The starting design is a 70-residue minibinder that lays its third helix across a strand and a helix of a thioredoxin family protein from Burkholderiales.

Target sequence: MLVACLCAGWCRVCDGYHEVFAALREQHPDWRFVWVDIEDDAELVDDLEVETFPTLLVGRGRELLFIGPLTPQLATAQRLLTSLQDAADPPAEAGPAAKALLARLQSSC

Starting binder: QRPWQRMLSKAQIAEMRRMSEEAYKVVKKKHPNDVDLQLAFTYSRIAQSLSSEVRKGFLEFLEDFLAENQ

Structure prediction before any mutation:
């Protein structure tokens, strides 16, 4: 599983999410966790429009499972990731930009 | 009515609401008591299929939508 957090350096909510993201990483040592700053990593983000921060992107290989906002609460993020592990549901309605970001993340790690 | 909603056509708002109702039915079954996951998963199922101008206010719309349906 790959989990990306999309944030901006000016976003104060994102500042608090660093700790949540680190805790999730410790709970899933075999998963890839990537912090993506839309300004510092602009070439990676490319043409994906991100309307809110933090935004999570979750993929299994090249399959996009989730892209959406999440509150900065650890317990909520834990429930989200557990649900994505267990779900047999189709992946999120994928736009080409979100699929391309996931593909770039999978290729560059 | 939120300011960004005044910039959208009645047809755009109606389609966004229809899509949200359809997605919410599925998400509510999976997470009947988890409003935070209801919001996150309903957003994730349809937001990327919305046009850029509609998507800009979609999170706020969806927060109101879920409050109406609790």
């Amino acid at each position: 599983m790959l989990v990306a957090c999309l944030c901006a350096g000016w976003c104060r909510v994102c500042d608090g999410y660093h700790e949540v993201f680190a805790a999730l990483r410790e709970q899933h040592p075999d998963w890839r966790f990537v912090w993506v700053d839309i300004e510092d990593d602009a070439e990676l983000v490319d043409d994906l429009e991100v309307e809110t921060f933090p935004t999570l992107l979750v993929g299994r290989g090249r399959e996009l499972l989730f892209i959406g906002p999440l509150t900065p609460q650890l317990a909520t993020a834990q429930r989200l990731l557990t649900s994505l592990q267990d779900a047999a549901d189709p992946p999120a309605e994928a736009g080409p930009a979100a699929k391309a970001l996931l593909a770039r993340l999978q290729s560059s790690c | 009515q939120r300011p960004w909603q005044r910039m959208l056509s009645k047809a755009q708002i109606a389609e966004m609401r229809r899509m949200s109702e359809e997605a919410y039915k599925v998400v509510k079954k999976k997470h009947p008591n988890d409003v935070d996951l209801q919001l996150a998963f309903t957003y994730s199922r349809i937001a990327q299929s919305l046009s850029s101008e509609v998507r800009k206010g979609f999170l706020e719309f969806l927060e109101d939508f879920l409050a109406e349906n609790q």

The binder's L37, A40 and F41 cover a hydrophobic patch formed by target F66, L80 and L84, while its Y43 and S44 follow the target strand from F66 to P69. On either side, binder D34 pairs with target R79, and binder R55 with target E49 and E51. All structures and binding effects here come from computation rather than experiment. Each mutant is compared with the parent, the best design so far, and mutations always refer to the binder.

F41 nestles among target F66, L80, S83 and L84. Is F41K worth pursuing for binding? No, it is predicted to bind far worse. The mutant finds no reliable placement, probably because burying a charge among nonpolar side chains is costly.

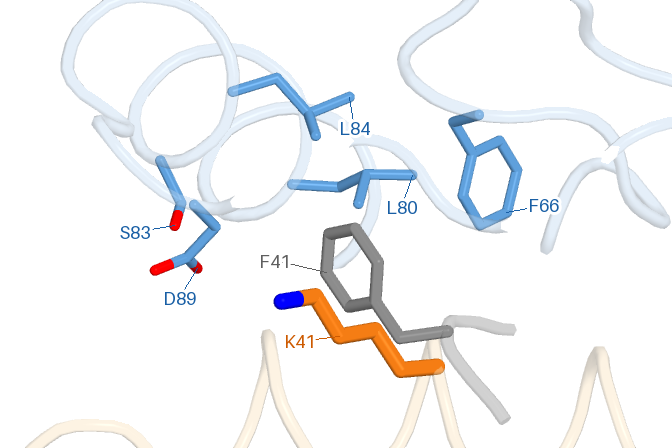
F41K beside target F66, L80 and L84, with the old side chain gray, the new one orange and target residues blue. Dashes in these pictures mark polar contacts in a single prediction; a bond that most other predictions lack is treated as absent in the text.

D34 and R55 form salt bridges, to target R79 and to E49 and E51 respectively. Would D34E/R55V tighten or loosen the grip? Loosen it greatly, in the model, leaving no dependable pose. Glutamate keeps its charge while valine cannot pair with acids, making R55V the likelier, though unproven, cause.

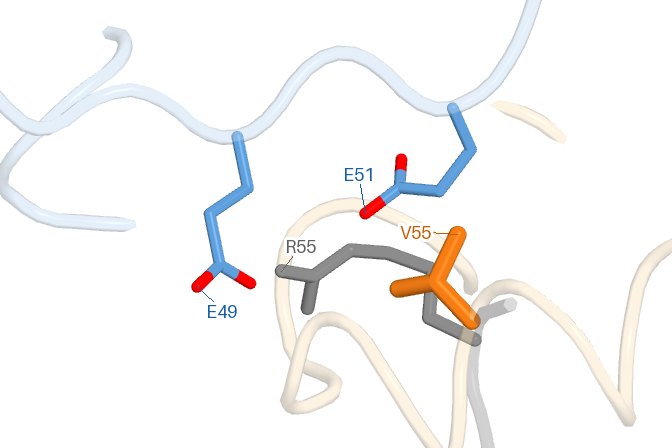
R55V, overlaid on the parent's pose, with target E49 and E51.

L37 rests against target R79 and L80, and A40 against F66. Is binding preserved in L37D/A40V? No, predicted binding falls sharply, and the docking becomes uncertain. Aspartate brings charge to a greasy surface and valine may crowd a tight spot, so either could be responsible.

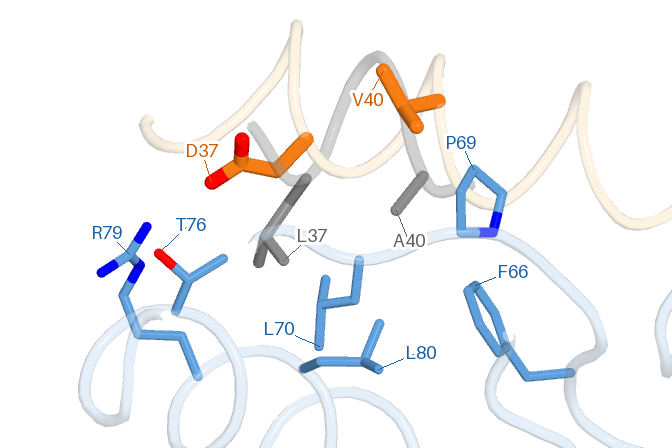
L37D/A40V, overlaid on the parent's pose, with target F66, R79 and L80.

K30 grazes target A87 and D89, D34 pairs with R79, and F41 fills the hydrophobic patch. Does K30E/D34L/F41Y sacrifice binding strength? Yes, much of the predicted strength goes, and no convincing complex emerges. An acid near D89, a missing salt bridge and a buried hydroxyl are all plausible costs.

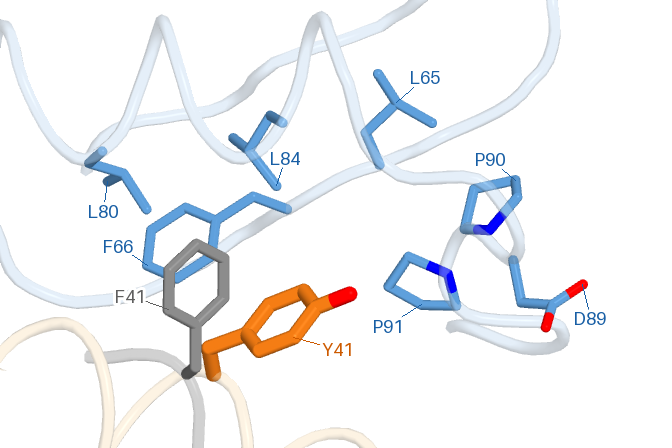
F41Y with target F66, L80 and L84.

Briefly, what does F41L, a smaller residue facing target F66, L80, S83 and L84, do to binding? It has little predicted effect. Leucine keeps F66 and L80 but loses the other two, suggesting that a sizable nonpolar group matters more than a ring. The parent stays.

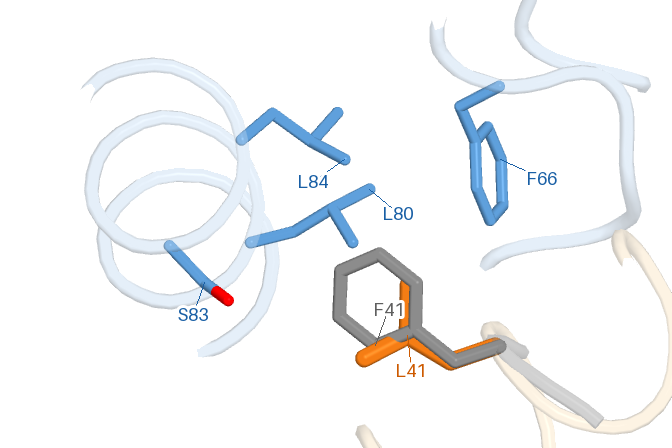
F41L with target F66, L80, S83 and L84.

V26 has no lasting target contact, D36 leans on target T76, and Q48 skims I67 and the loop around E93. Is V26Y/D36F/Q48N worth pursuing? No, it is expected to bind worse. Yet Y26 reaches target P90, F36 spreads over P69, L70, T71 and T76, and N48 hydrogen-bonds to the E93 backbone. These added contacts leave the decline unexplained.

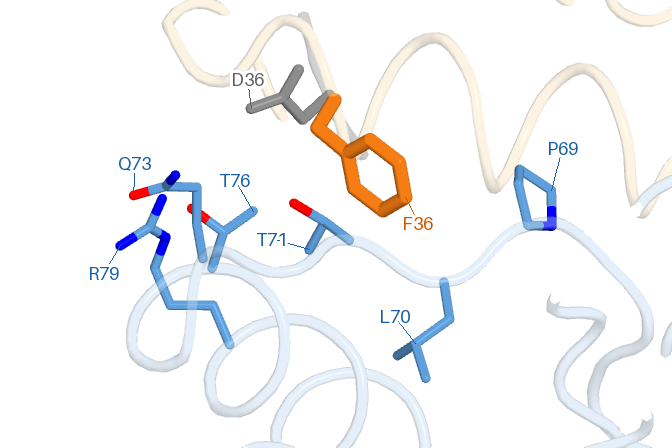
D36F with target P69, L70, T71 and T76.

L59 lies against target T52 and P69. Would L59Y tighten or loosen the grip? Neither, by the prediction, so the parent stays. Tyrosine keeps P69 and gives up T52, suggesting some tolerance at this edge.

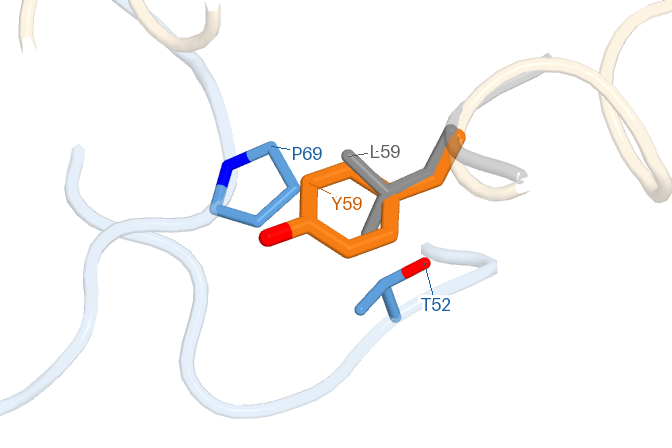
L59Y with target T52 and P69.

K30 brushes target A87 and D89, L37 covers R79 and L80, and L59 meets T52 and P69. Is binding preserved in K30L/L37A/L59Y? No, modelled binding is greatly reduced, with no trustworthy pose. L59Y was tolerated alone, so suspicion falls on the others, especially alanine, which would leave L80 less covered.

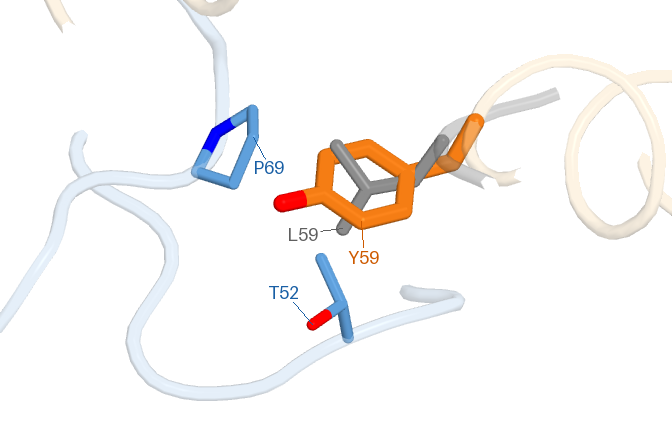
L59Y, overlaid on the parent's pose, with target T52 and P69.

H31 hydrogen-bonds to target S83, Y43 lies over G68 and P69, and R55 pairs with E49 and E51. Does H31F/Y43F/R55Q sacrifice binding strength? Yes, computed strength drops. F43 keeps the same partners, but F31 only rests on S83, Q55 scarcely reaches the acids, and binder L59 leaves T52. The lost polar bonds are the likely cost.

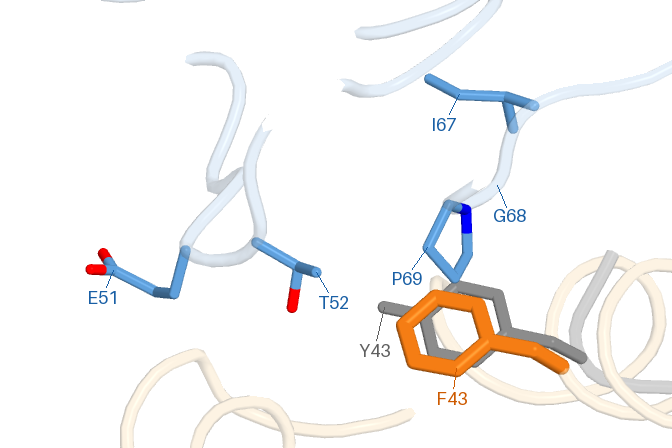
Y43F with target G68 and P69.

A47, in the third helix, makes no steady contact with the target. Briefly, what does A47G do to binding? It improves it, in the model, and this mutant becomes the parent. Glycine makes no steady contact either, but binder S49 and S52 gain hydrogen bonds to target E93 and E51. Removing the methyl group may let the neighboring backbone settle differently.

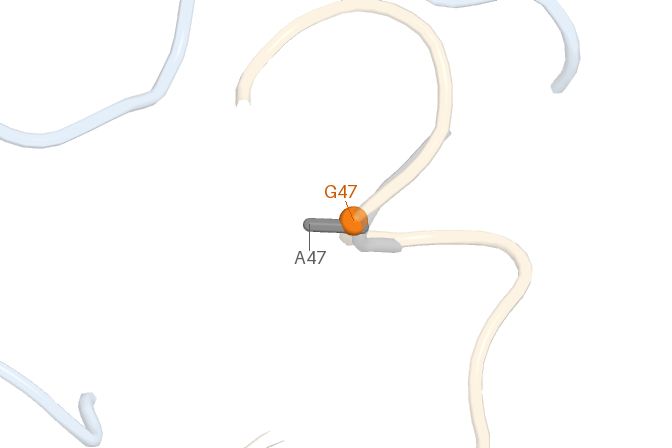
A47G, with no target residue close enough to be drawn.

Y43 covers target G68 and P69, while S44 touches F66 and hydrogen-bonds to the I67 backbone. Is Y43F/S44I worth pursuing? No, it is predicted to bind far worse and has no credible docking. Phenylalanine kept its contacts earlier, which points tentatively to isoleucine, bulky and unable to make serine's bond.

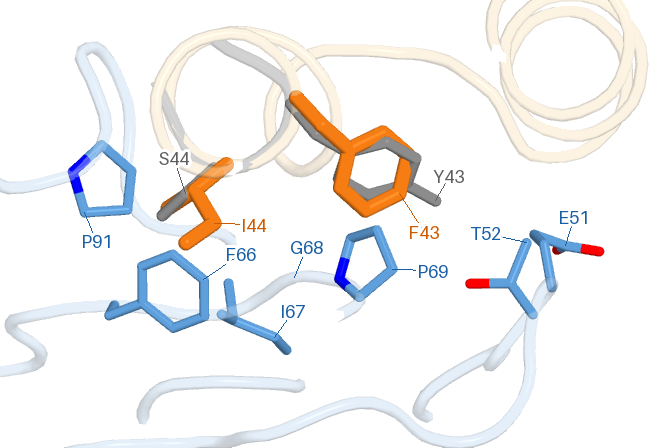
Y43F/S44I, overlaid on the parent's pose, with target F66, I67, G68 and P69.

In this parent, D36 only just reaches target T76 and R79, and Q48 rests on I67. Would D36E/Q48R tighten or loosen the grip? Tighten it, the prediction says, and both mutations are carried forward. E36 hydrogen-bonds to target T76 and pairs with R79. R48 pairs with E51, bonds to the E49 backbone and lies against I67 and A94, though binder S49 loses its bond to E93. Longer side chains with complementary charges probably help, but the credit cannot be divided.

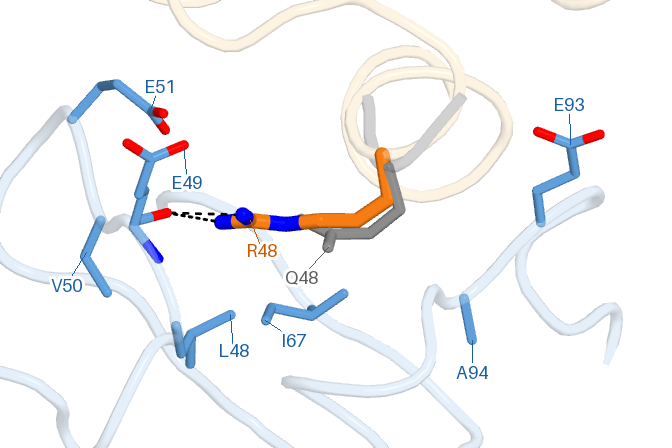
Q48R with target E49, E51, I67 and A94.

Y43 sits on target G68 and P69, while G57 and N69 have no regular partners. Is binding preserved in Y43W/G57Y/N69Q? Preserved and improved, as modelled, and all three join the parent. W43 extends its coverage to target I67, while Y57 and Q69 stay out of steady contact. Binder K30 trades a bond to the A87 backbone for a salt bridge with D89, and binder S52 loses a bond to E49. The broader ring may explain the gain, although replacing G57 could also steady the fourth helix.

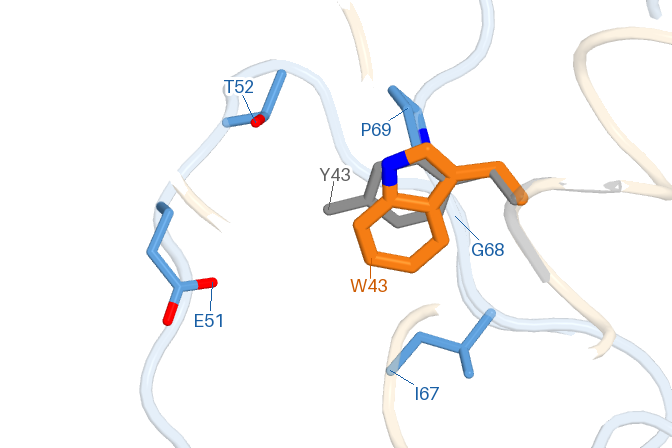
Y43W with target I67, G68 and P69.

S44 still touches target F66 and bonds to the I67 backbone. Does S44V sacrifice binding strength? Yes, predicted strength falls. Valine contacts both residues without the hydrogen bond, and binder W43 slips off I67, although binder R55 regains its salt bridge to E49. The site seems to prefer a small hydroxyl.

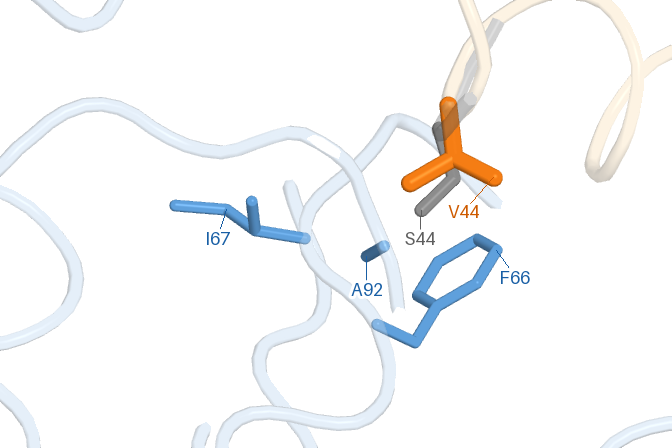
S44V with target F66 and I67.

S44 holds that same backbone, and R55 pairs with target E51. Briefly, what does S44P/R55Q do to binding? It severely impairs it in the prediction, which yields no secure pose. Proline lacks the hydroxyl and may kink the helix, while glutamine gives up the charge.

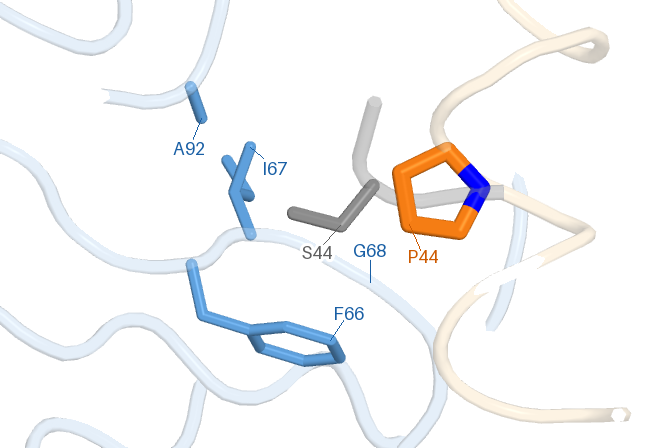
S44P with target F66, I67 and G68.

A40 touches target F66, F41 fills the adjoining patch, and L59 rests on P69. Is A40G/F41V/L59I worth pursuing? No, it is expected to bind far worse. I59 reaches both T52 and P69, but G40 and V41 hardly meet the patch, and binder H31 and E36 lose their links to S83 and R79. Shrinking two central residues probably leaves the interface underfilled.

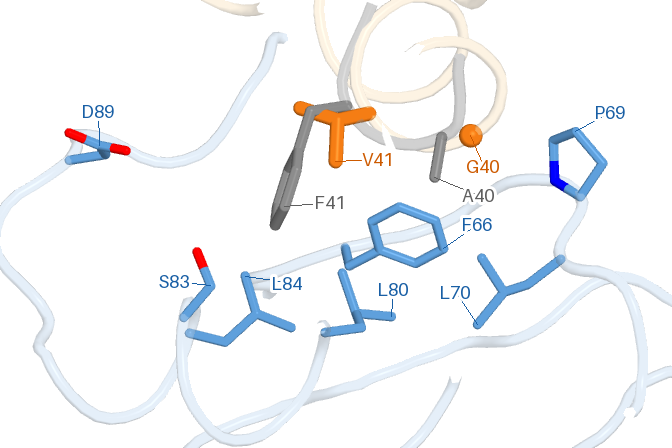
A40G/F41V with target F66, P69 and L80.

F41 contacts target F66, L80, S83 and L84, and R55 pairs with E51. Would F41H/R55Y tighten or loosen the grip? Loosen it greatly, as computed. H41 keeps L80 and L84 and bonds to S83 but leaves F66, while Y55 merely rests on E51. Binder H31 loses its bond to S83, and binder R48 and S52 lose theirs to E51. A more polar center and a weakened charge network may both contribute.

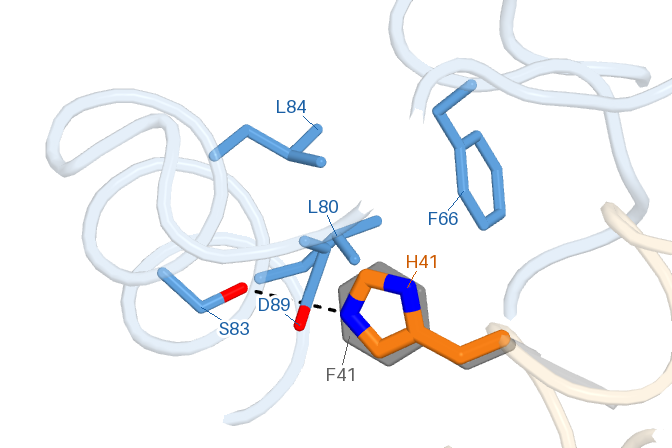
F41H with target F66, L80, S83 and L84.

The best design overall carries D36E/Y43W/A47G/Q48R/G57Y/N69Q. It is predicted to bind far better than the start, with a confidently modelled interface.

Final binder: QRPWQRMLSKAQIAEMRRMSEEAYKVVKKKHPNDVELQLAFTWSRIGRSLSSEVRKYFLEFLEDFLAEQQ

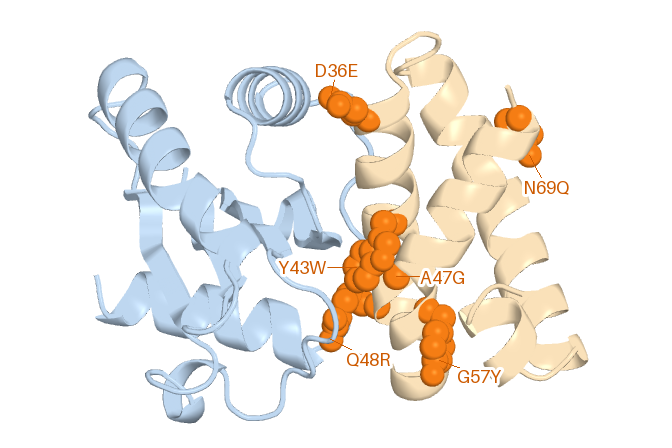
The final complex, with the target pale blue, the binder pale orange and side chains that differ from the start as orange spheres.

The predictions favor a well-filled nonpolar center over target F66 and L80: phenylalanine or leucine at binder position 41, supported by L37 and A40. Along the target strand they favor a broad ring at 43, serine at 44 to bond with the I67 backbone, and glycine nearby at 47. Position 59 accepts leucine or tyrosine.

Around that center, the favored design matches charges, with binder D34 and E36 facing target R79, binder R48 and R55 facing E51, and binder K30 facing D89, while its H31 bonds to S83. The models argue against charge at 41 and against valine at 44. Less directly, since these mutations came in combinations, they discourage making the center smaller or more polar and removing the positive charge at 55.